# Designing an antibody Fv against a thioredoxin-like fold protein

The target is a thioredoxin-like fold domain-containing protein from Bacillota.

Target sequence, whose residues carry no prefix: MKKVLMMIQESCPYCRQALRMMDELKEERPEYKAVEVKIVDENREKALADSLDYWYVPTYFVDGVKVHEGVPTMEKVRKVYEKALN

Starting Fv, with its heavy (H:) and light (L:) chains each numbered sequentially: VH: EVQLQESGTELVKPGASVKISCKASGYSFIGYTLHWVKQRPEQGLEWIGYINPLWDIAKYNEKFKVKATLTADQSSSTAYMQLNSLTSEDSAVYFCKRGHGTHNLEEYWGQGTTLTVSS VL: DIELTQSPSSLSASLGGKVTITCKASQDIDNVLGWYQHKPGKGPRLLIHYASNLQPGIPSRFRGSGSGRDYSFSISNLEGGDIATYYCLQPFENRTFGGGTKLEIK

Predicted complex (target, then binder):
């Protein structure tokens, strides 16, 4: 099981959309519930955020490798879970 | 005003090592990564790596893992790049760059350090 | 590493004209691509981030487009100050640059 880091901002509408997509995906495939996603607000963890290579939230890293940055879709968020399971 | 001041022009012998500096001012040094870029006229730009000064953690382009060592000194707000086992292929201009941060996306670059490895 | 194949390697154009530069990635990079302007004696300057978004203060005659693996950059209404080498950059994974395009204006 690979480690997932999700960078967000609290006020970001796309981040809220991504979180809803994550909930929907876990309902579709319960195996995704085993994937632990560390959710970090870039404004609360500025040093971590500045050390990471991204322009826009939401951004996902799986074992330190970026898998998604920017506007989410169900398929792009599914890819995060699939990368974490494999 | 954010400023990155690099060390001056370096003339070195093949096989030697050199340490290039990048002194930062005008911002919180430990709050941003510092990146290094190699520029050669016919080969363009190459990313060398970056250092996070808060944790003294560096990440490297695989091409440069053996060639370069990145360090930072919080007390002097200075980042360093040591280049080892110099050859003519290391003759280039080397830029330091502050990462853009999460708010305004602005990048800040040093003026460049010209390294000449004389055969 | 993600390779960026940039075309052409050089361009010559007239003042007031338009040029287009392309950048093809070896894999899908989800619009995580920037365009840099580099003039001798200065550090590179980021013009466009996330494939199409202008940096603050950059005029709209600079434009970026594309998705997936295929990206384009154009400059309209060319000015003498646009003489430079232009690079695409992907910071999706392990930052790599395209080979560069030298622009001359006649």
């Amino acid at each position: 099981m690979k480690k997932v880091l999700m960078m967000i901002q609290e006020s970001c509408p796309y981040c809220r959309q991504a979180l809803r997509m994550m909930d929907e995906l876990k309902e579709e495939r319960p195996e995704y519930k085993a994937v632990e996603v560390k959710i970090v607000d870039e404004n609360r963890e500025k040093a971590l955020a500045d050390s990471l290579d991204y322009w826009y939230v939401p951004t996902y890293f799986v074992d330190g490798v970026k898998v998604h940055e920017g506007v989410p879709t169900m398929e792009k968020v599914r890819k995060v879970y699939e990368k974490a399971l494999n | 005003e954010v400023q990155l001041q690099e060390s001056g022009t370096e003339l070195v012998k093949p096989g030697a090592s050199v340490k290039i500096s990048c002194k930062a001012s005008g911002y919180s040094f430990i709050g941003y990564t510092l990146h290094w870029v190699k520029q050669r006229p016919e080969q363009g730009l190459e990313w060398i790596g970056y250092i996070n000064p808060l944790w003294d953690i560096a990440k490297y382009n695989e091409k440069f893992k053996v060639k370069a060592t990145l360090t930072a000194d919080q007390s002097s707000s200075t980042a360093y790049m040591q280049l080892n086992s110099l050859t003519s292929e290391d003759s280039a201009v080397y830029f330091c760059k502050r990462g853009h941060g999460t708010h305004n996306l602005e990048e800040y670059w040093g003026q460049g350090t010209t390294l000449t490895v004389s055969s | 590493d993600i390779e960026l194949t940039q075309s052409p390697s050089s361009l010559s154009a007239s003042l007031g004209g338009k040029v287009t530069i392309t950048c093809k990635a070896s894999q899908d990079i989800d619009n995580v691509l920037g365009w840099y302007q580099h003039k001798p004696g200065k550090g590179p300057r980021l013009l466009i981030h996330y494939a199409s978004n202008l940096q603050p203060g950059i005029p709209s005659r600079f434009r970026g487009s594309g998705s997936g693996r295929d990206y384009s950059f154009s400059i309209s209404n060319l000015e003498g100050g646009d003489i430079a080498t232009y690079y695409c950059l992907q910071p999706f994974e392990n930052r790599t640059f395209g080979g560069g395009t030298k622009l001359e204006i006649k």

All structures here, and the effect of every replacement, come from computational prediction rather than measurement.

## L:D30N

The predicted affinity conferred by L:D30N far exceeds that of the starting design, our first incumbent. In CDR-L1, L:Asp30 only grazes the target's Glu69 and Lys76. Asparagine hydrogen-bonds to the backbone of Glu69 and Val71, and both bonds to and rests against Lys76. Nearby, L:Asp28 gains a salt bridge with Lys76.

An amide can donate hydrogen bonds where a carboxylate cannot, and it brings no negative charge toward Glu69, which probably explains the gain. We carry this replacement forward.

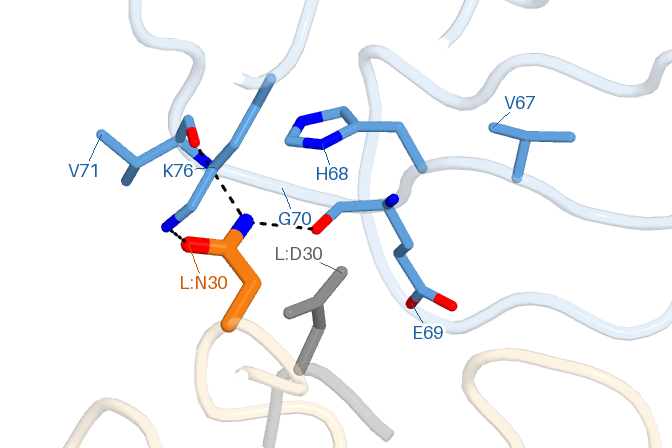
L:D30N with the old side chain in gray, the new one in orange, and target residues including Glu69, Val71 and Lys76 in blue. In every panel, a dashed line is a polar contact in that particular model; the text counts only contacts that most of the models share.

## L:R95Y

L:R95Y, when placed in the incumbent, favorably shifts predicted binding to the target. L:Arg95, in CDR-L3, forms a salt bridge with the target's Asp53, whereas tyrosine hardly reaches that residue. However, H:Thr33 and H:His35 now hydrogen-bond to Asp53.

Removing the arginine may free the carboxylate for these heavy-chain partners, so a lost salt bridge need not be a net loss. This candidate becomes the incumbent.

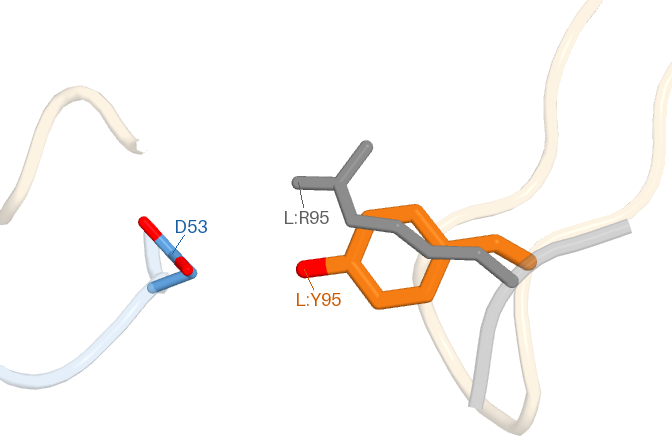
L:R95Y beside the target's Asp53.

## H:H100M

Consider H:H100M, which tends to worsen binding in the prediction. In CDR-H3, H:His100 lies against the target's Trp55 and hydrogen-bonds to it. Methionine keeps the packing and adds a bond from its backbone to Asp53, but loses the bond to Trp55. A flat, polar ring seems to suit this spot better than a flexible, nonpolar chain. We keep the histidine.

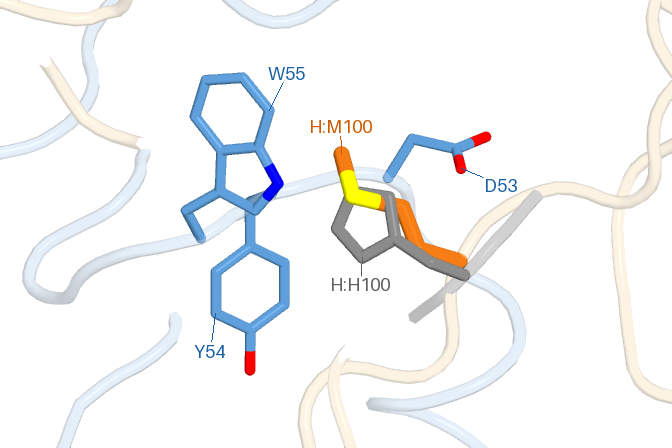
H:H100M with target residues Asp53, Tyr54 and Trp55.

## L:N30G

L:N30G seems to diminish predicted affinity sharply. Without a side chain, this CDR-L1 position gives up its hydrogen bonds to Lys76 and to the backbone of Glu69 and Val71. The backbone bond from L:Pro91 to Lys66 also goes.

Glycine is uncharged too, so the earlier gain probably depends on the amide's own bonds, beyond the removal of a charge. Asparagine stays.

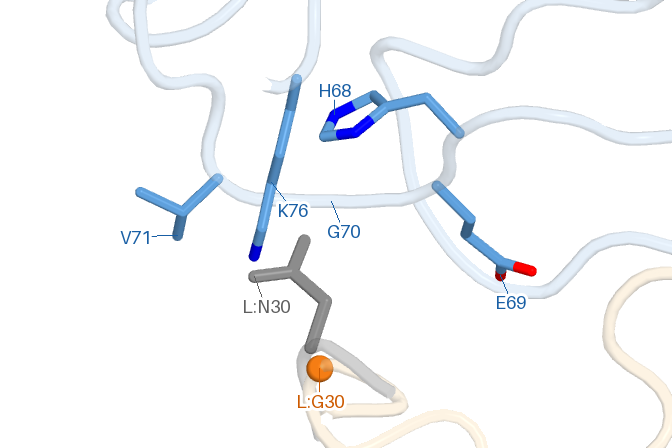
L:N30G near the target's Glu69, Val71 and Lys76.

## L:V32N

Status of L:V32N: computed affinity greatly diminished versus the incumbent. L:Val32, in CDR-L1, nestles against the target's Trp55 and Glu69. Asparagine hydrogen-bonds to the Glu69 backbone but lets go of Trp55, as do L:Tyr50 and L:Pro91.

The valine appears to organize a nonpolar cluster around the tryptophan, and new heavy-chain contacts do not make up for its disruption. The incumbent stands.

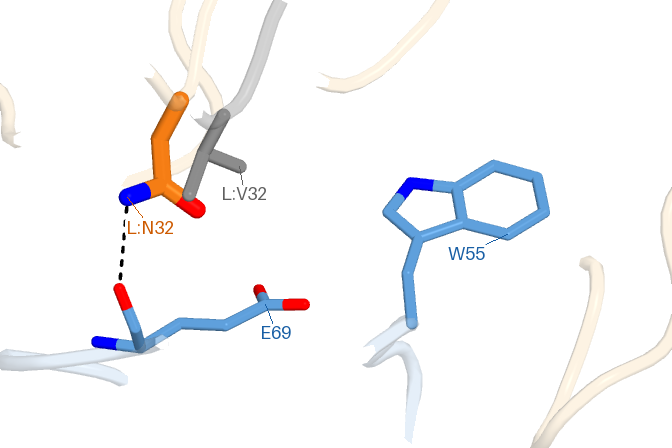
L:V32N with the target's Trp55 and Glu69.

## L:F92Y

The modelled affinity conferred by L:F92Y exceeds that of the incumbent. In CDR-L3, L:Phe92 leans on His68, in a target strand. Tyrosine preserves that contact, adds a hydrogen bond to His68 and reaches Glu69 as well. The likely advantage is a polar group added without sacrificing the ring's fit. We adopt this candidate.

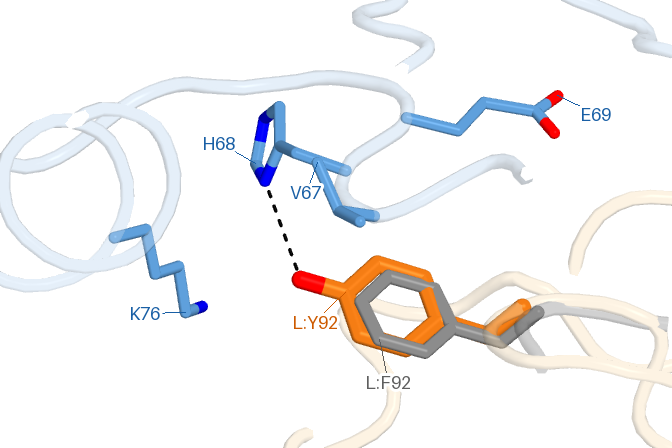
L:F92Y among target residues Val67, His68, Glu69 and Lys76.

## L:V32N alongside L:Tyr92

L:V32N, when placed in this updated incumbent, shifts predicted binding very unfavorably. Asparagine again bonds to the Glu69 backbone, and this time also sits against that residue. Yet it still loses the valine's contact with Trp55, and L:Tyr50 and L:Pro91 again lose theirs. Seeing this in both backgrounds strengthens the case for nonpolar packing here. We retain valine.

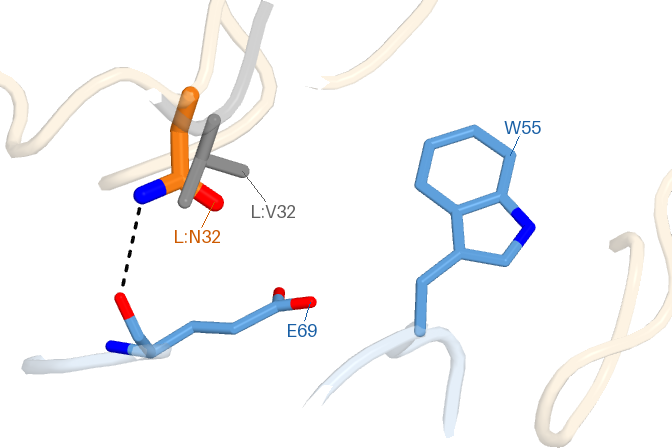
L:V32N in the L:Tyr92 background, with the target's Trp55 and Glu69.

## H:T33H

Consider H:T33H, which is expected to worsen binding. H:Thr33, in CDR-H1, hydrogen-bonds to Asp53; histidine bonds to the backbone of Ser51 instead. Meanwhile H:Gly31 and H:Asn52 lose their bonds to Ser51, and H:Trp55 parts from the target's Leu48. The bulkier ring may unsettle the way the heavy chain meets this target helix. Threonine remains.

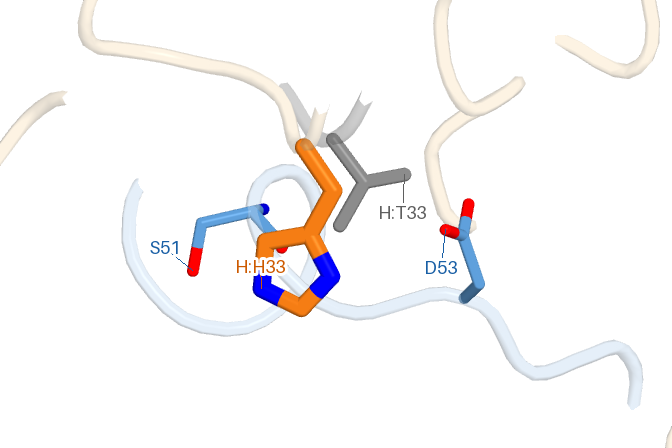
H:T33H next to target residues Ser51 and Asp53.

## L:Y92W

L:Y92W seems to diminish modelled affinity by a wide margin. Tryptophan still touches His68, but lacks tyrosine's hydrogen bond to it and the contact with Glu69. Elsewhere, L:Tyr50 trades the target's Trp55 for Gly70 and Val71, and H:His100 loses contacts with Asp53 and Tyr54. The larger ring probably cannot reproduce tyrosine's geometry, and we set it aside.

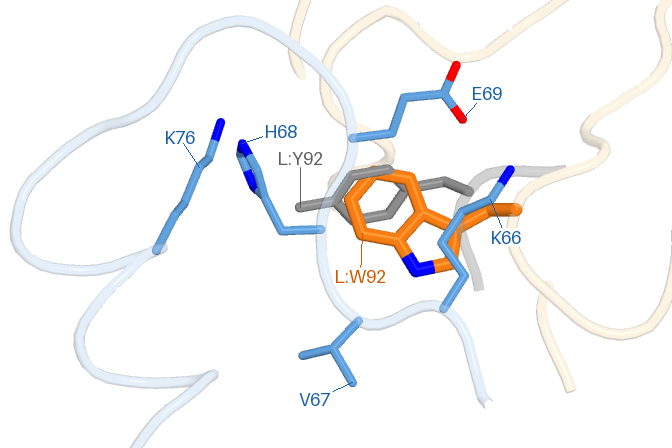
L:Y92W along the target's Lys66, Val67, His68 and Glu69.

## L:P91K

Status of L:P91K: predicted affinity improved over the incumbent. L:Pro91, in CDR-L3, contacts Trp55 and bonds through its backbone to Lys66. Lysine does both, and also extends to Asp53 to form a salt bridge. H:Thr33, H:His35 and the H:His100 backbone give up bonds to Asp53, while H:Thr102 gains contacts with Glu42 and Asp50, and H:His103 with Asn43.

Lysine plausibly fits because it offers a hydrocarbon stem to the tryptophan and a charged tip to the aspartate. This is our new incumbent.

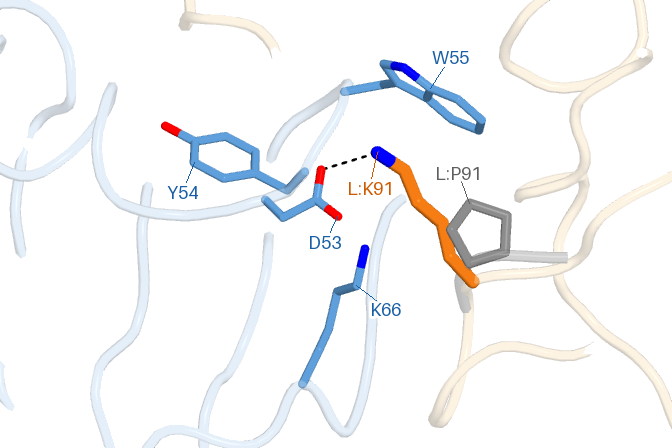
L:P91K with target residues Asp53, Tyr54, Trp55 and Lys66.

## L:G34S

The computed affinity conferred by L:G34S trails far behind that of the incumbent. At this CDR-L1 position, both glycine and serine merely brush Trp55, so direct contacts do not explain the drop. In CDR-H3, H:Thr102 loses its contact with Glu42 and its bond to the Asp50 backbone, which suggests an indirect effect on that loop. We keep glycine.

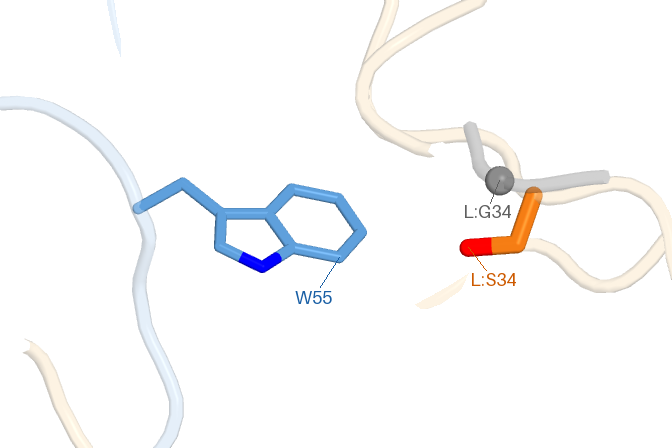
L:G34S near the target's Trp55.

## L:L33T

L:L33T, when placed in the incumbent, leaves predicted binding about where it was. Neither leucine nor the smaller, more polar threonine makes much contact with Trp55 from this CDR-L1 position. The side chain apparently contributes little to the interface, and the replacement is not carried forward.

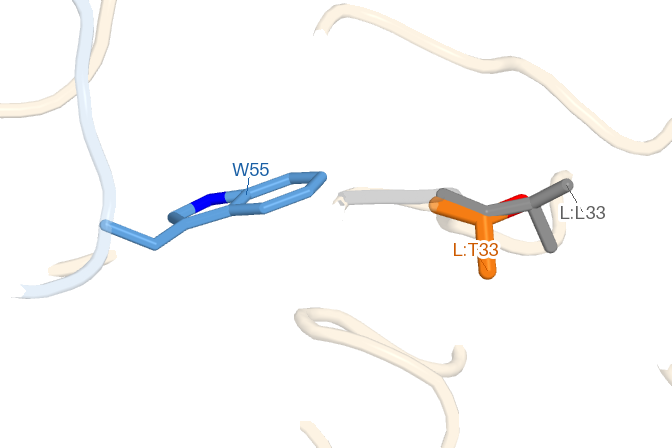
L:L33T and the target's Trp55.

## H:Y50L

Consider H:Y50L, which tends to leave modelled binding alone. H:Tyr50, in CDR-H2, only skims the target's Gly64, and leucine finds no consistent partner on the target. There seems to be little to lose by removing the ring, and the incumbent stays as it is.

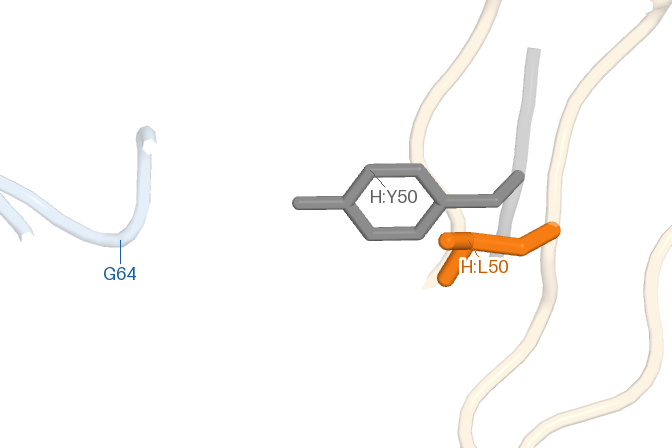
H:Y50L near the target's Gly64.

## H:G31P

H:G31P seems to leave predicted affinity intact. In CDR-H1, H:Gly31 makes a backbone-to-backbone hydrogen bond with Ser51. Proline, which has no backbone NH, lacks that bond and instead lays its ring against Ala47, Asp50 and Ser51. The new packing may roughly repay the lost bond. We stay with glycine.

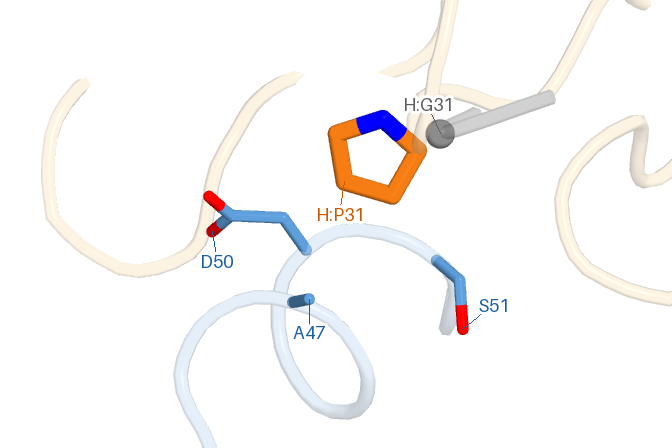
H:G31P with target residues Ala47, Asp50 and Ser51.

## L:V32Q

Status of L:V32Q: expected affinity much diminished versus the incumbent. Glutamine keeps valine's contact with Glu69 but loses Trp55. Across the interface, H:Tyr32 and H:Thr102 also lose contacts with Asp50. The longer amide fares much as asparagine does, again pointing to a need for a compact nonpolar side chain. Valine holds its place.

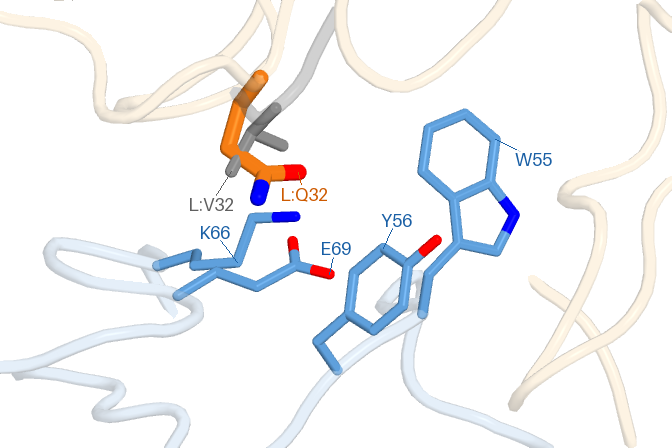
L:V32Q among the target's Trp55, Tyr56, Lys66 and Glu69.

## L:E93Y

The predicted affinity conferred by L:E93Y roughly equals that of the incumbent. L:Glu93, in CDR-L3, forms salt bridges with the helical residues Lys79 and Lys83. Tyrosine settles instead against Val65 and Val67 on the strand. Charge pairing and nonpolar packing appear to be worth about the same here, and we keep glutamate.

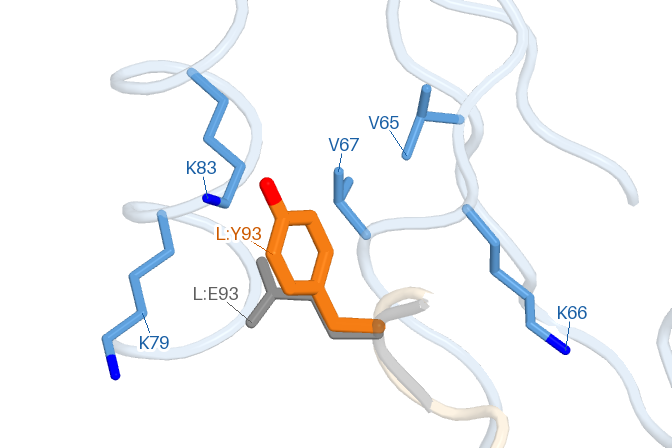
L:E93Y with target residues Val65, Val67, Lys79 and Lys83.

## H:G101H

H:G101H, when placed in the incumbent, unfavorably shifts computed binding. H:Gly101, in CDR-H3, scarcely meets Asp50, whereas histidine hydrogen-bonds to it and presses against Ala49, Asp50 and Tyr54. But its neighbor H:Thr102 loses its hold on Ala49 and a backbone bond to Asp50. The new side chain seems to displace more useful contacts than it supplies, so glycine stays.

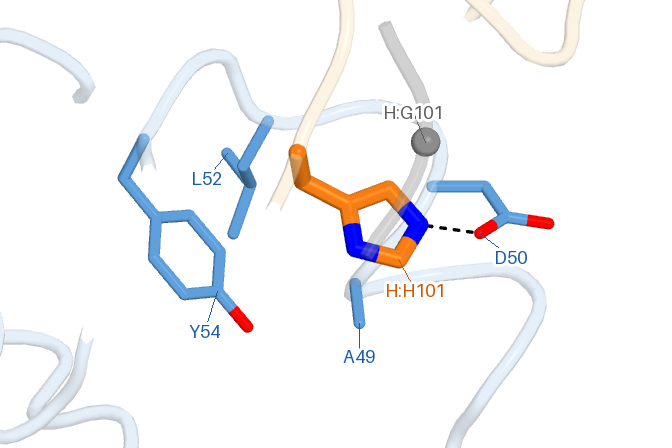
H:G101H with the target's Ala49, Asp50 and Tyr54, the old binder laid onto the new pose.

## L:Y92H

Consider L:Y92H, which is predicted to worsen binding. Histidine stays against His68, without tyrosine's hydrogen bond or its contact with Glu69, and the framework residue L:His49 disengages from Tyr56. Phenylalanine, tryptophan and histidine all miss the His68 bond, suggesting that the placement of tyrosine's hydroxyl is what counts. We retain tyrosine.

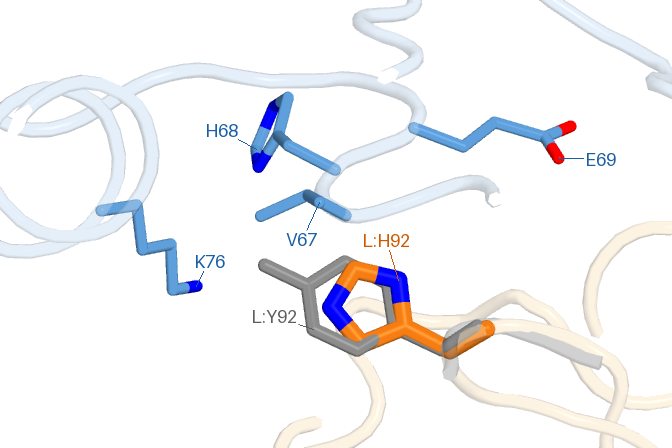
L:Y92H beside the target's Val67, His68, Glu69 and Lys76.

## L:D30N+L:P91K+L:F92Y+L:R95Y

The best design overall combines these light-chain replacements with the original heavy chain. It is predicted to bind far better than the start, and its interface is modelled with confidence.

Final sequence: VH: EVQLQESGTELVKPGASVKISCKASGYSFIGYTLHWVKQRPEQGLEWIGYINPLWDIAKYNEKFKVKATLTADQSSSTAYMQLNSLTSEDSAVYFCKRGHGTHNLEEYWGQGTTLTVSS VL: DIELTQSPSSLSASLGGKVTITCKASQDINNVLGWYQHKPGKGPRLLIHYASNLQPGIPSRFRGSGSGRDYSFSISNLEGGDIATYYCLQKYENYTFGGGTKLEIK

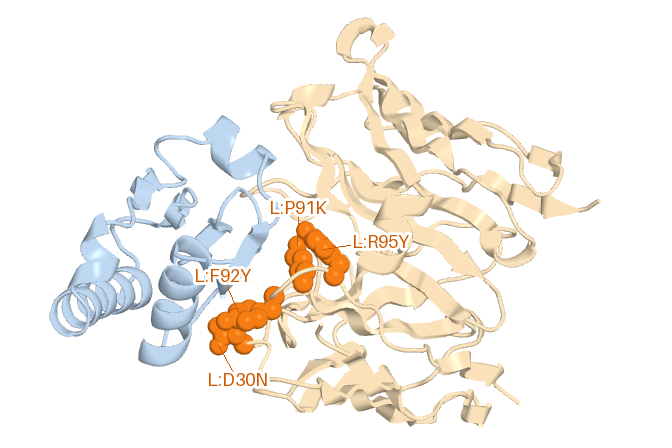
The whole final complex, with the target in pale blue, the binder in pale orange and the side chains that differ from the start as orange spheres.

## What this target wants from a binder

The predictions favor close packing around the target's Trp55, supplied by a compact, nonpolar L:Val32, the stem of L:Lys91, and the rings of L:His49, L:Tyr50 and H:His100. At nearby Asp53, they favor a positive charge delivered from L:Lys91, with L:Tyr95 as a neutral partner that hydrogen-bonds to it in the final model.

Around His68, Glu69 and Val71, they favor well-placed neutral hydrogen bonding: tyrosine at L:92 and asparagine at L:30, with L:Asp28 pairing with Lys76. Along the helix from Ala47 to Ser51, they favor small residues at H:33 and H:101, which seem to leave room for H:Asn52 and H:Thr102 to bond to the target backbone. Positions L:33, L:93, H:31 and H:50 tolerate the replacements tried.

The predictions argue against amides at L:32, aspartate or glycine at L:30, the other rings at L:92, methionine at H:100, and even a serine in place of L:Gly34. A new contact is best judged together with what its neighbors give up.